# Interface edits in a minibinder against a bacterial oxidoreductase

The starting design is a helical minibinder of 63 residues, modelled against a bacterial pyridine nucleotide-disulfide oxidoreductase. The target sequence may represent just one domain of the enzyme.

Starting binder: DDLEDFFLEFYEAAEKLKDNGNPSDAKKYFKKFMKEFEETFGPEFAEYYRDDLKEMFELVLNQ

Target: MQFTYISLDDFRIVRDGLLGDGKRSTRDRQNVPYSVFMTPPLSRVGLTEEQARASGATVQVVTLPVAAIPRARVMNDTRGVLKAVVDVNTQRIVGGSLLCVDSHEMINIVKTVMDADLPYTVLRDQIFTHPTMSESLNDLFSLIK

The predicted pose of the binder on its target:
């Protein structure tokens, strides 16, 4: 259970490393991904919708029901929803909240694109293996207009 | 352990409120949960997670 393995000391060390420089932004703190291993697991990275709007960014928020995902249907585990927050002006992913089976793996893909400073269109257009939970990132980010 | 138990209770309550609750009950529950979370883990930890927990709760409620 990944969240239960993130001890208070481990979390404090990561937070202190980011803040101890005195040079890291609040956004940098929010880019640390994590998972809560409930059923289905929930994994997050970046800002919440509320935080993104409060920052003054012009954002688009999209959601995809897990029932629409072919791999989830194959596994008969269609509980949950995927959510992404994208900055309209920069096309950058600002945050993601994935409630679904295998979200703890999928969130690392989102984190990697965010760290590489790439537009969301990389995930929209990437060729994923089929049927996988991660291919749903095509569908999720295709909802951005 | 204690954190896992809090999130398990949190998810179960959100599912129940999704099915059987109203918006006022959901808001009351979240306030109570945050108070208990703060009492257990301290105000700095609770402040750090407040926005995330709110997003998670609303995501489950609105799925």

Binder helix 1 presents a hydrophobic face: L3 and F7 meet target F3, F7 also reaches target V36, and Y11 lies against target M38, P40 and L99. Helix 3 is more mixed. Its D52, K54 and E55 form salt bridges with target R44, E50 and K83, while M56 and L59 rest on the target's strands.

Nothing here is measured: the structures and the effects on binding all come from a model. Each variant is made from, and compared with, the best design so far, called the incumbent. Edits always refer to the binder.

## 1. E4D and F45W

With E4D and F45W, predicted affinity is essentially unchanged. In helix 1, E4 only grazes target M1, and D4 has no lasting contact. In helix 3, F45 leans on target F11, a contact the larger tryptophan does not keep. Neither contact appears essential, and the starting design remains the incumbent.

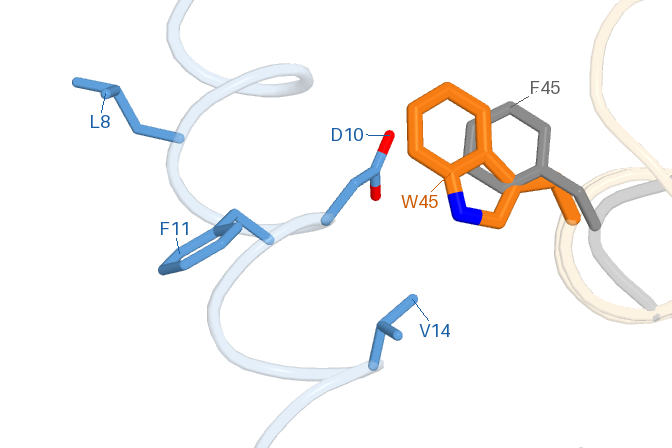
F45W near target F11 and V14, with the old side chain in gray, the new one in orange and target residues in blue. Only one of the repeated predictions is pictured each time, with dashes for its possible hydrogen bonds; only those that persist from model to model count as bonds in the text.

## 2. K54E and E55D

K54E and E55D, both in helix 3, weaken the modelled interaction. In the incumbent, K54 pairs with target E50, while E55 bridges target R44 and K83 and hydrogen-bonds to S97. The variant cannot be placed reliably, so its contacts are unknown. An acid facing target E50 and a shorter reach at position 55 could both contribute. Neither edit is kept.

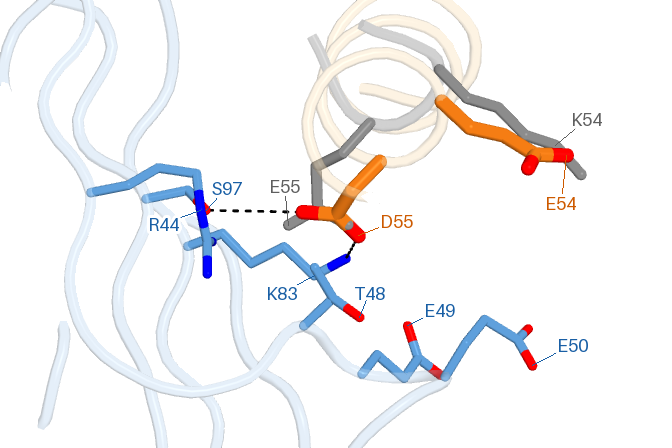
K54E and E55D with target R44, E50, K83 and S97.

## 3. D51S and L53F

The variant carrying D51S and L53F in helix 3 is expected to be a much stronger binder. D51 holds a negative charge close to target E50, whereas the neutral S51 hydrogen-bonds to target E50 and T48 and still touches Q51. Position 53 stays off the target with either side chain. Helix 1 also changes its contacts, with L3 trading target F3 for I6 and F11.

Replacing repulsion with hydrogen bonds is the likeliest explanation, although D51S is not tested alone. This variant becomes the incumbent.

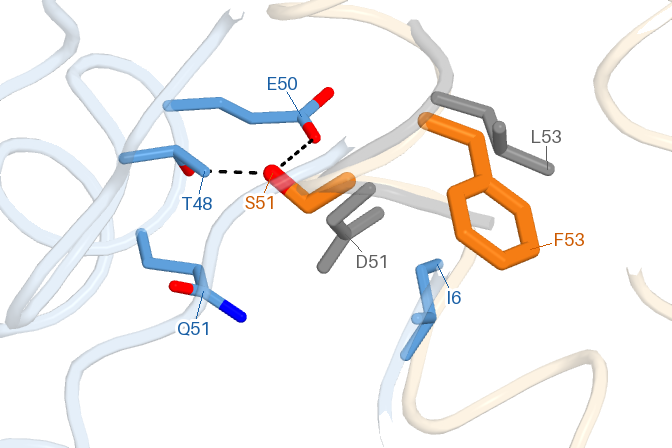
D51S and L53F with target I6, T48, E50 and Q51.

## 4. F7Y and E55D

Predicted affinity falls with F7Y and E55D. Binder F7, in helix 1, now lies against target T4 and I6; Y7 instead meets target V36 and hydrogen-bonds to Y34. D55 keeps both salt bridges but loses the glutamate's hydrogen bond to the target E49 backbone and its close fit against K83 and S97. The shorter acid may fill this site less well, though the tyrosine could share the blame. The incumbent stands.

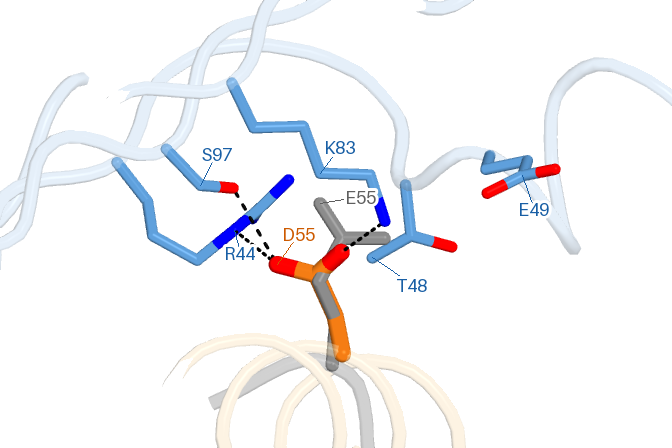
E55D among target R44, T48, E49, K83 and S97.

## 5. E4Q and F7Y

Together, E4Q and F7Y in helix 1 are predicted to be harmful. E4 rests against target Y5, which Q4 only brushes, and Y7 again leaves target T4 and I6 for V36. Binder L3 and M56 lose target F11 and Y34, respectively, as in the previous variant. The repeated pattern suggests that the added hydroxyl unsettles the fit, but neither variant isolates it. Both edits are dropped.

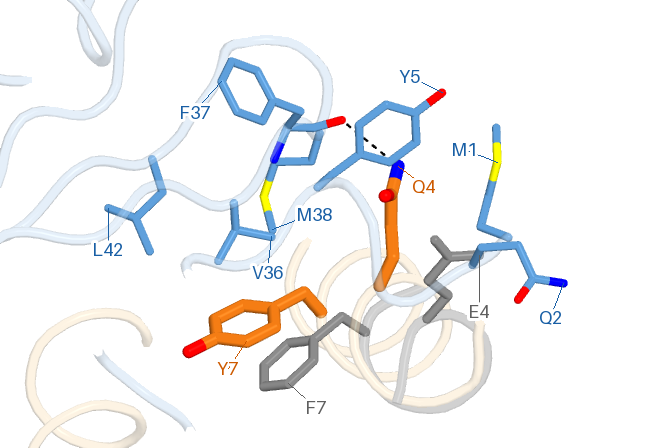
E4Q and F7Y near target Q2, Y5 and V36.

## 6. D52S and E55K

The modelled interaction gets much weaker with D52S and E55K. In the incumbent, these helix 3 acids face a basic patch: D52 pairs with target R29 and R44, and E55 with target R44 and K83. The variant has no dependable placement. Removing one negative charge and reversing the other probably turns attraction into repulsion, and the variant is set aside.

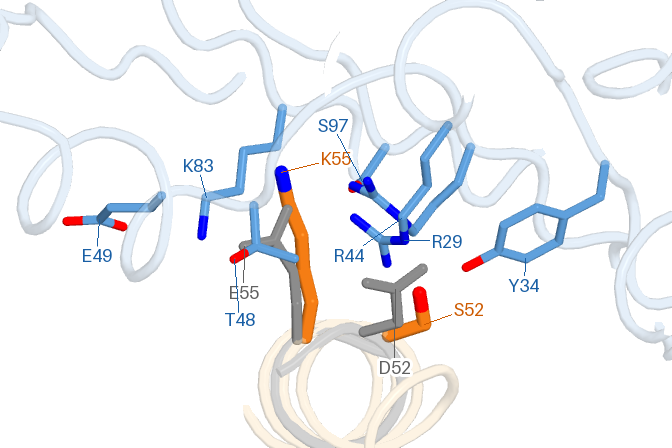
D52S and E55K, with the variant overlaid on the earlier design's pose, near target R29, R44 and K83.

## 7. M56F and L59M

M56F and L59M, in helix 3, raise predicted affinity. M56 contacts target Y34 and L42, while F56 lies against the hydrophobic group of target M38, L42 and L99. M59 keeps the leucine's partners, target V81, K83 and S97. The binder settles a little differently, bringing Y11 against target L99 and Q63 against target V81.

Better coverage of nonpolar surface is a plausible cause, but the credit cannot be divided between the edits. Both pass into the new incumbent.

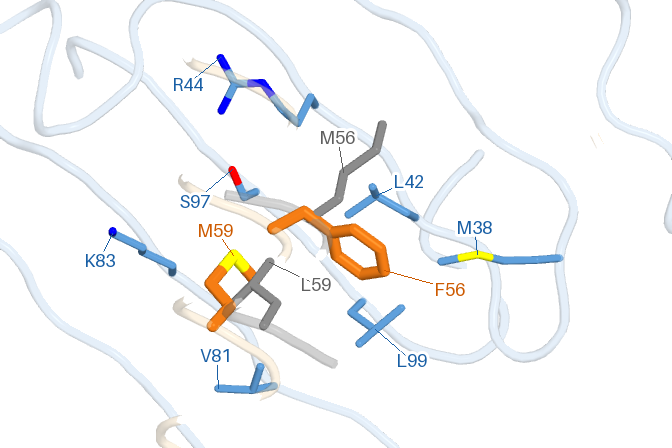
M56F and L59M with target M38, L42, V81, K83, S97 and L99.

## 8. F56Y and Q63S

With F56Y and Q63S, the design is expected to be a weaker binder. Y56 retains target M38, L42 and L99, and S63, at the binder's C-terminus, still touches target V81. Elsewhere, binder Y48 loses target V14. The contacts explain little, although a hydroxyl may be costly in the nonpolar surroundings of position 56. The incumbent is retained.

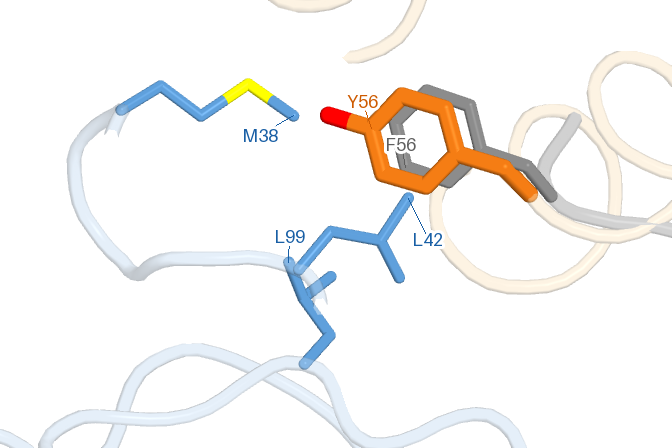
F56Y against target M38, L42 and L99.

## 9. Y11M and E44R

Combining Y11M and E44R lowers predicted affinity sharply. The Y11 ring in helix 1 spans target M38, P40 and L99; methionine keeps only M38, and the binder moves on the surface. In helix 3, E44 has no stable partner, and the new arginine merely skims target G22 and R24. Losing the broad ring seems the larger change. Neither edit goes forward.

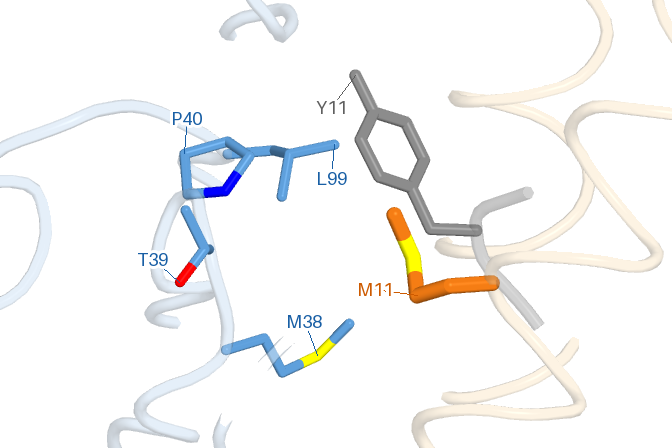
Y11M beside target M38, T39, P40 and L99.

## 10. F7H and F41R

F7H and F41R are predicted to be very harmful. Binder F7 leans on target V36, whereas H7 meets M38 and T39. In helix 2, F41 touches target L8, which the arginine scarcely reaches. The binder is displaced, and its Y11 and S51 lose target L99 and T48, respectively. Making two hydrophobic positions polar may disturb both the interface and the binder's own packing. The incumbent is unchanged.

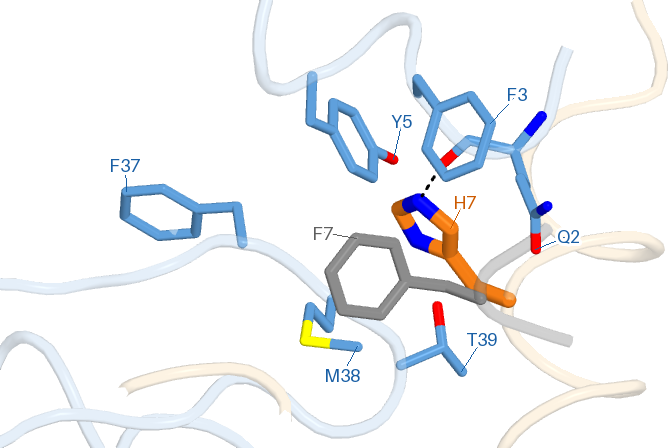
F7H, with the old binder overlaid on the new pose, near target F3, M38 and T39.

## 11. F45M and Q63M

The pair F45M and Q63M is predicted to be harmless, with no clear gain. M45 keeps only a faint version of the phenylalanine's contact with target F11. At the C-terminus, M63 holds target V81 and adds G80. Both positions seem tolerant, though small effects could cancel. The incumbent stays.

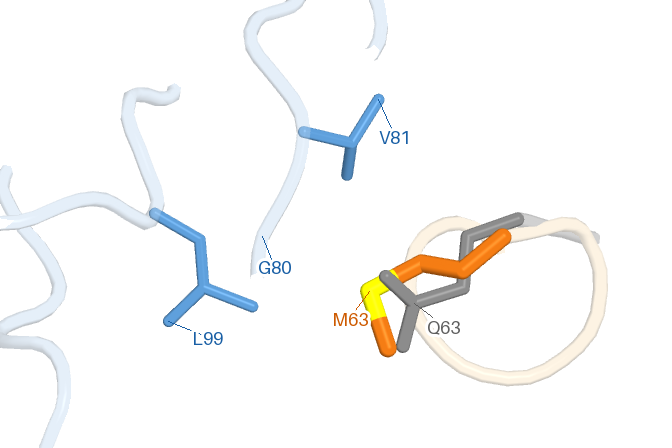
Q63M near target G80, V81 and L99.

## 12. L8E and Y49M

With L8E and Y49M, the modelled interaction gets stronger. In helix 1, L8 has no persistent contact, while E8 lies against target M38, presumably through its aliphatic stem. In helix 3, Y49 contacts target V14 and Y34, but M49 only brushes Y34. This exchange does not clearly explain the gain, and neither edit is tested separately. The variant is the new incumbent.

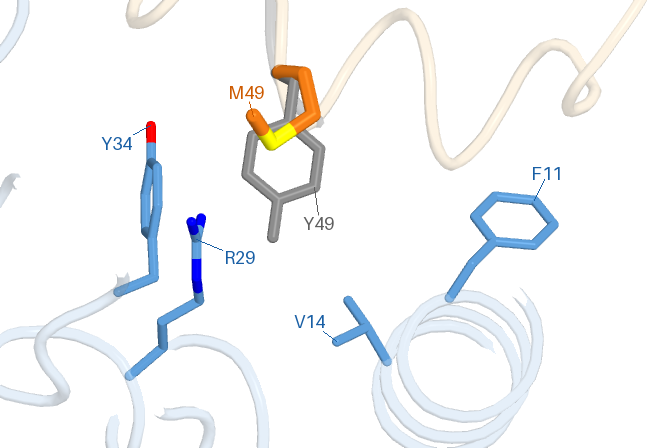
Y49M with target F11, V14, R29 and Y34.

## 13. L3V and K32R

L3V and K32R leave predicted affinity about where it is. Binder L3, in helix 1, by now only grazes target I6, and valine loses that touch. Position 32 in helix 2 is off the interface with either base. These conservative edits appear to have little to disturb, and they are not adopted.

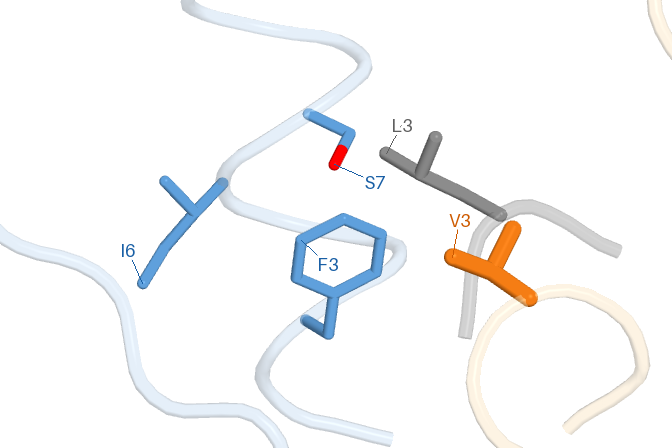
L3V near target F3, I6 and S7.

## 14. E55D and Q63M

Predicted affinity drops with E55D and Q63M. D55 keeps its links to target K83 and S97 but loses the salt bridge to R44 and the hydrogen bond to the E49 backbone. M63 again touches target G80 and V81.

Because Q63M is tolerated in variant 11, E55D is the likely cause. Every variant containing it is predicted to bind more weakly, suggesting that the site needs glutamate's extra methylene as well as its charge. The incumbent keeps its place.

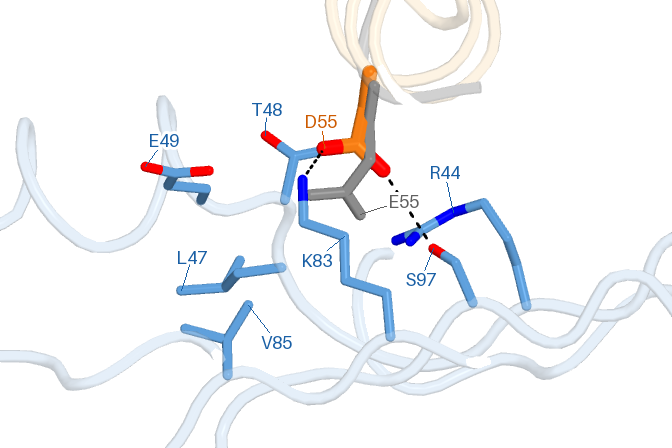
E55D with target R44, T48, E49, K83 and S97.

## 15. Y11A and E44I

A design with Y11A and E44I is expected to be a weaker binder. Alanine gives up target P40 and L99 and hardly reaches M38, and the binder changes position. Isoleucine loses the light contacts of binder E44 with target R15 and L18. The missing ring is again the likelier cause, although the contacts do not explain why the loss is milder than in variant 9. The edits are discarded.

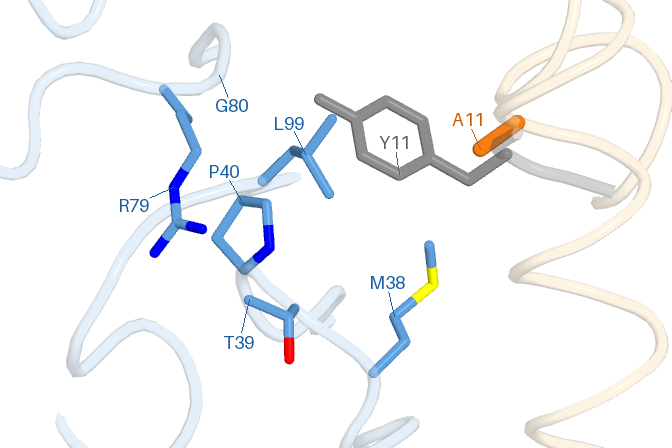
Y11A facing target M38, P40 and L99.

## 16. L3F and Y11Q

L3F and Y11Q, both in helix 1, make the modelled interaction far weaker. The new phenylalanine reaches target V36, in place of the leucine's faint touch on I6. Q11 keeps target M38 but loses P40 and L99. All three replacements of binder Y11 lose those same partners, which points to the ring's importance, although each comes with a second edit. The incumbent holds.

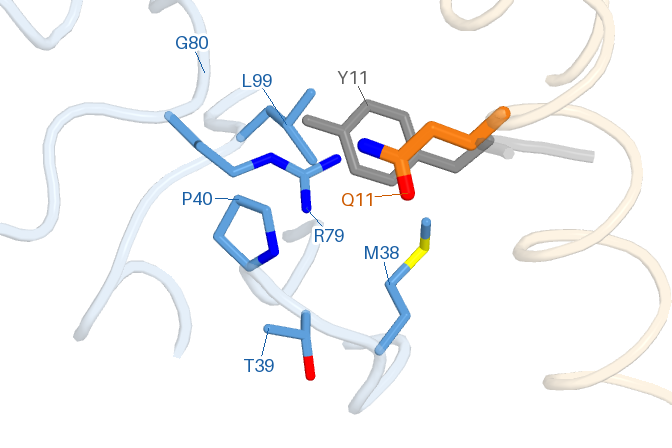
Y11Q next to target M38, P40 and L99.

## 17. F45L and F56L

Predicted affinity hardly changes with F45L and F56L in helix 3. L45 keeps target F11 but loses V14, while L56 keeps target L42 but loses M38 and L99. Binder K54 gains packing against target E50. Position 56 therefore seems not to require a ring, and its contacts with target M38 and L99 may matter less than they appear to in variant 7. The incumbent is kept.

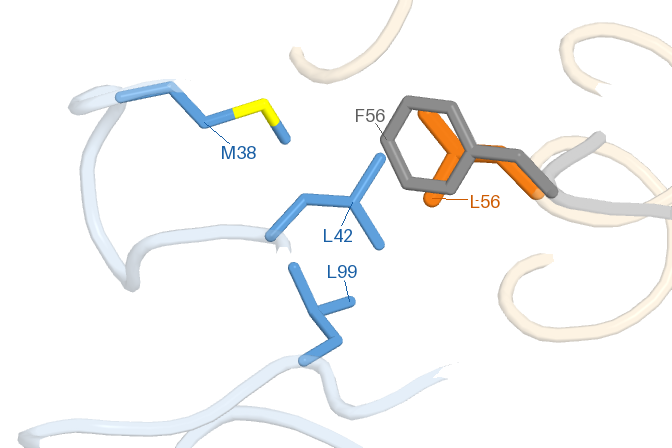
F56L with target M38, L42 and L99.

## 18. F41L and D52W

F41L and D52W bring a large fall in predicted affinity. In the incumbent, F41 has no regular contact, while D52 pairs with target R44 and hydrogen-bonds to Y34. The variant docks in another arrangement, with W52 against target F11 and M38, and L41 by target L42 and K83. A bulky, uncharged indole cannot replace the aspartate's polar bonds, which probably explains the rearrangement. The edits are rejected.

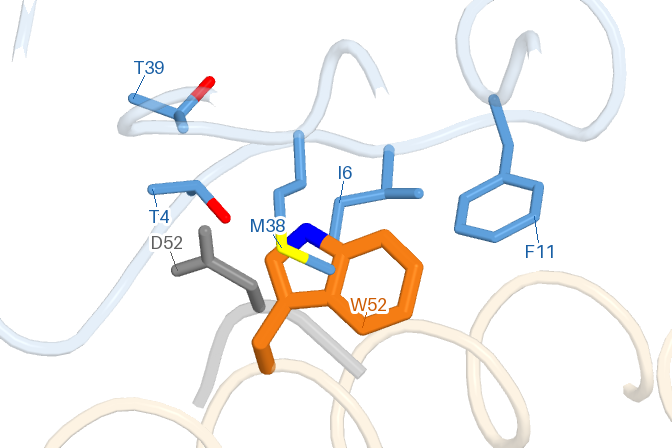
D52W, with the old binder overlaid on the new pose, near target I6, F11 and M38.

## The resulting design

The best design is variant 12, which carries L8E, Y49M, D51S, L53F, M56F and L59M. Its interface is modelled with confidence, and it is expected to be a much stronger binder than the starting design.

Final binder: DDLEDFFEEFYEAAEKLKDNGNPSDAKKYFKKFMKEFEETFGPEFAEYMRSDFKEFFEMVLNQ

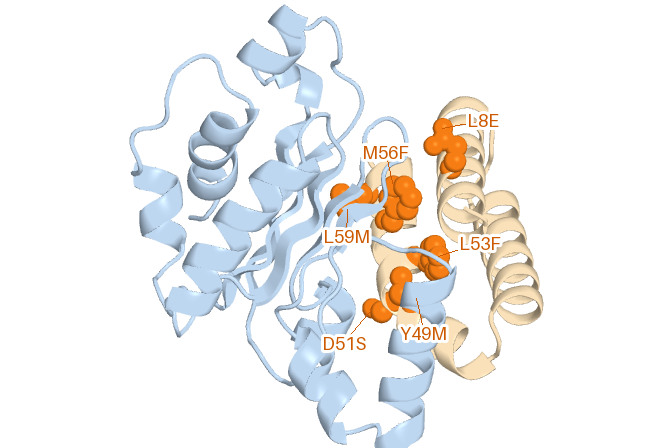
The whole final complex, with the target in pale blue, the binder in pale orange and side chains that differ from the start as orange spheres.

## What this target wants

The predictions favor a binder that engages two kinds of surface, though the paired edits make each single-position preference an inference. On the polar side, they favor aspartate at binder position 52 for target R44 and Y34, and glutamate at 55 for target R44, K83 and S97. Beside target E50, they favor a small, neutral hydrogen-bonding residue at 51 and retaining lysine at 54.

On the hydrophobic side, the predictions favor tyrosine at binder position 11, across target M38, P40 and L99, and phenylalanine at 7, against target V36, M38 and L42. Position 56 suits a nonpolar side chain such as phenylalanine or leucine, and methionine at 59 fits by target V81. Binder positions 45 and 63 appear more forgiving.

The changes to avoid, on these predictions, are acids at 51 or 54, removing the charge at 52, shortening or reversing the acid at 55, losing the ring at 11, and adding polar groups at 7 or 56.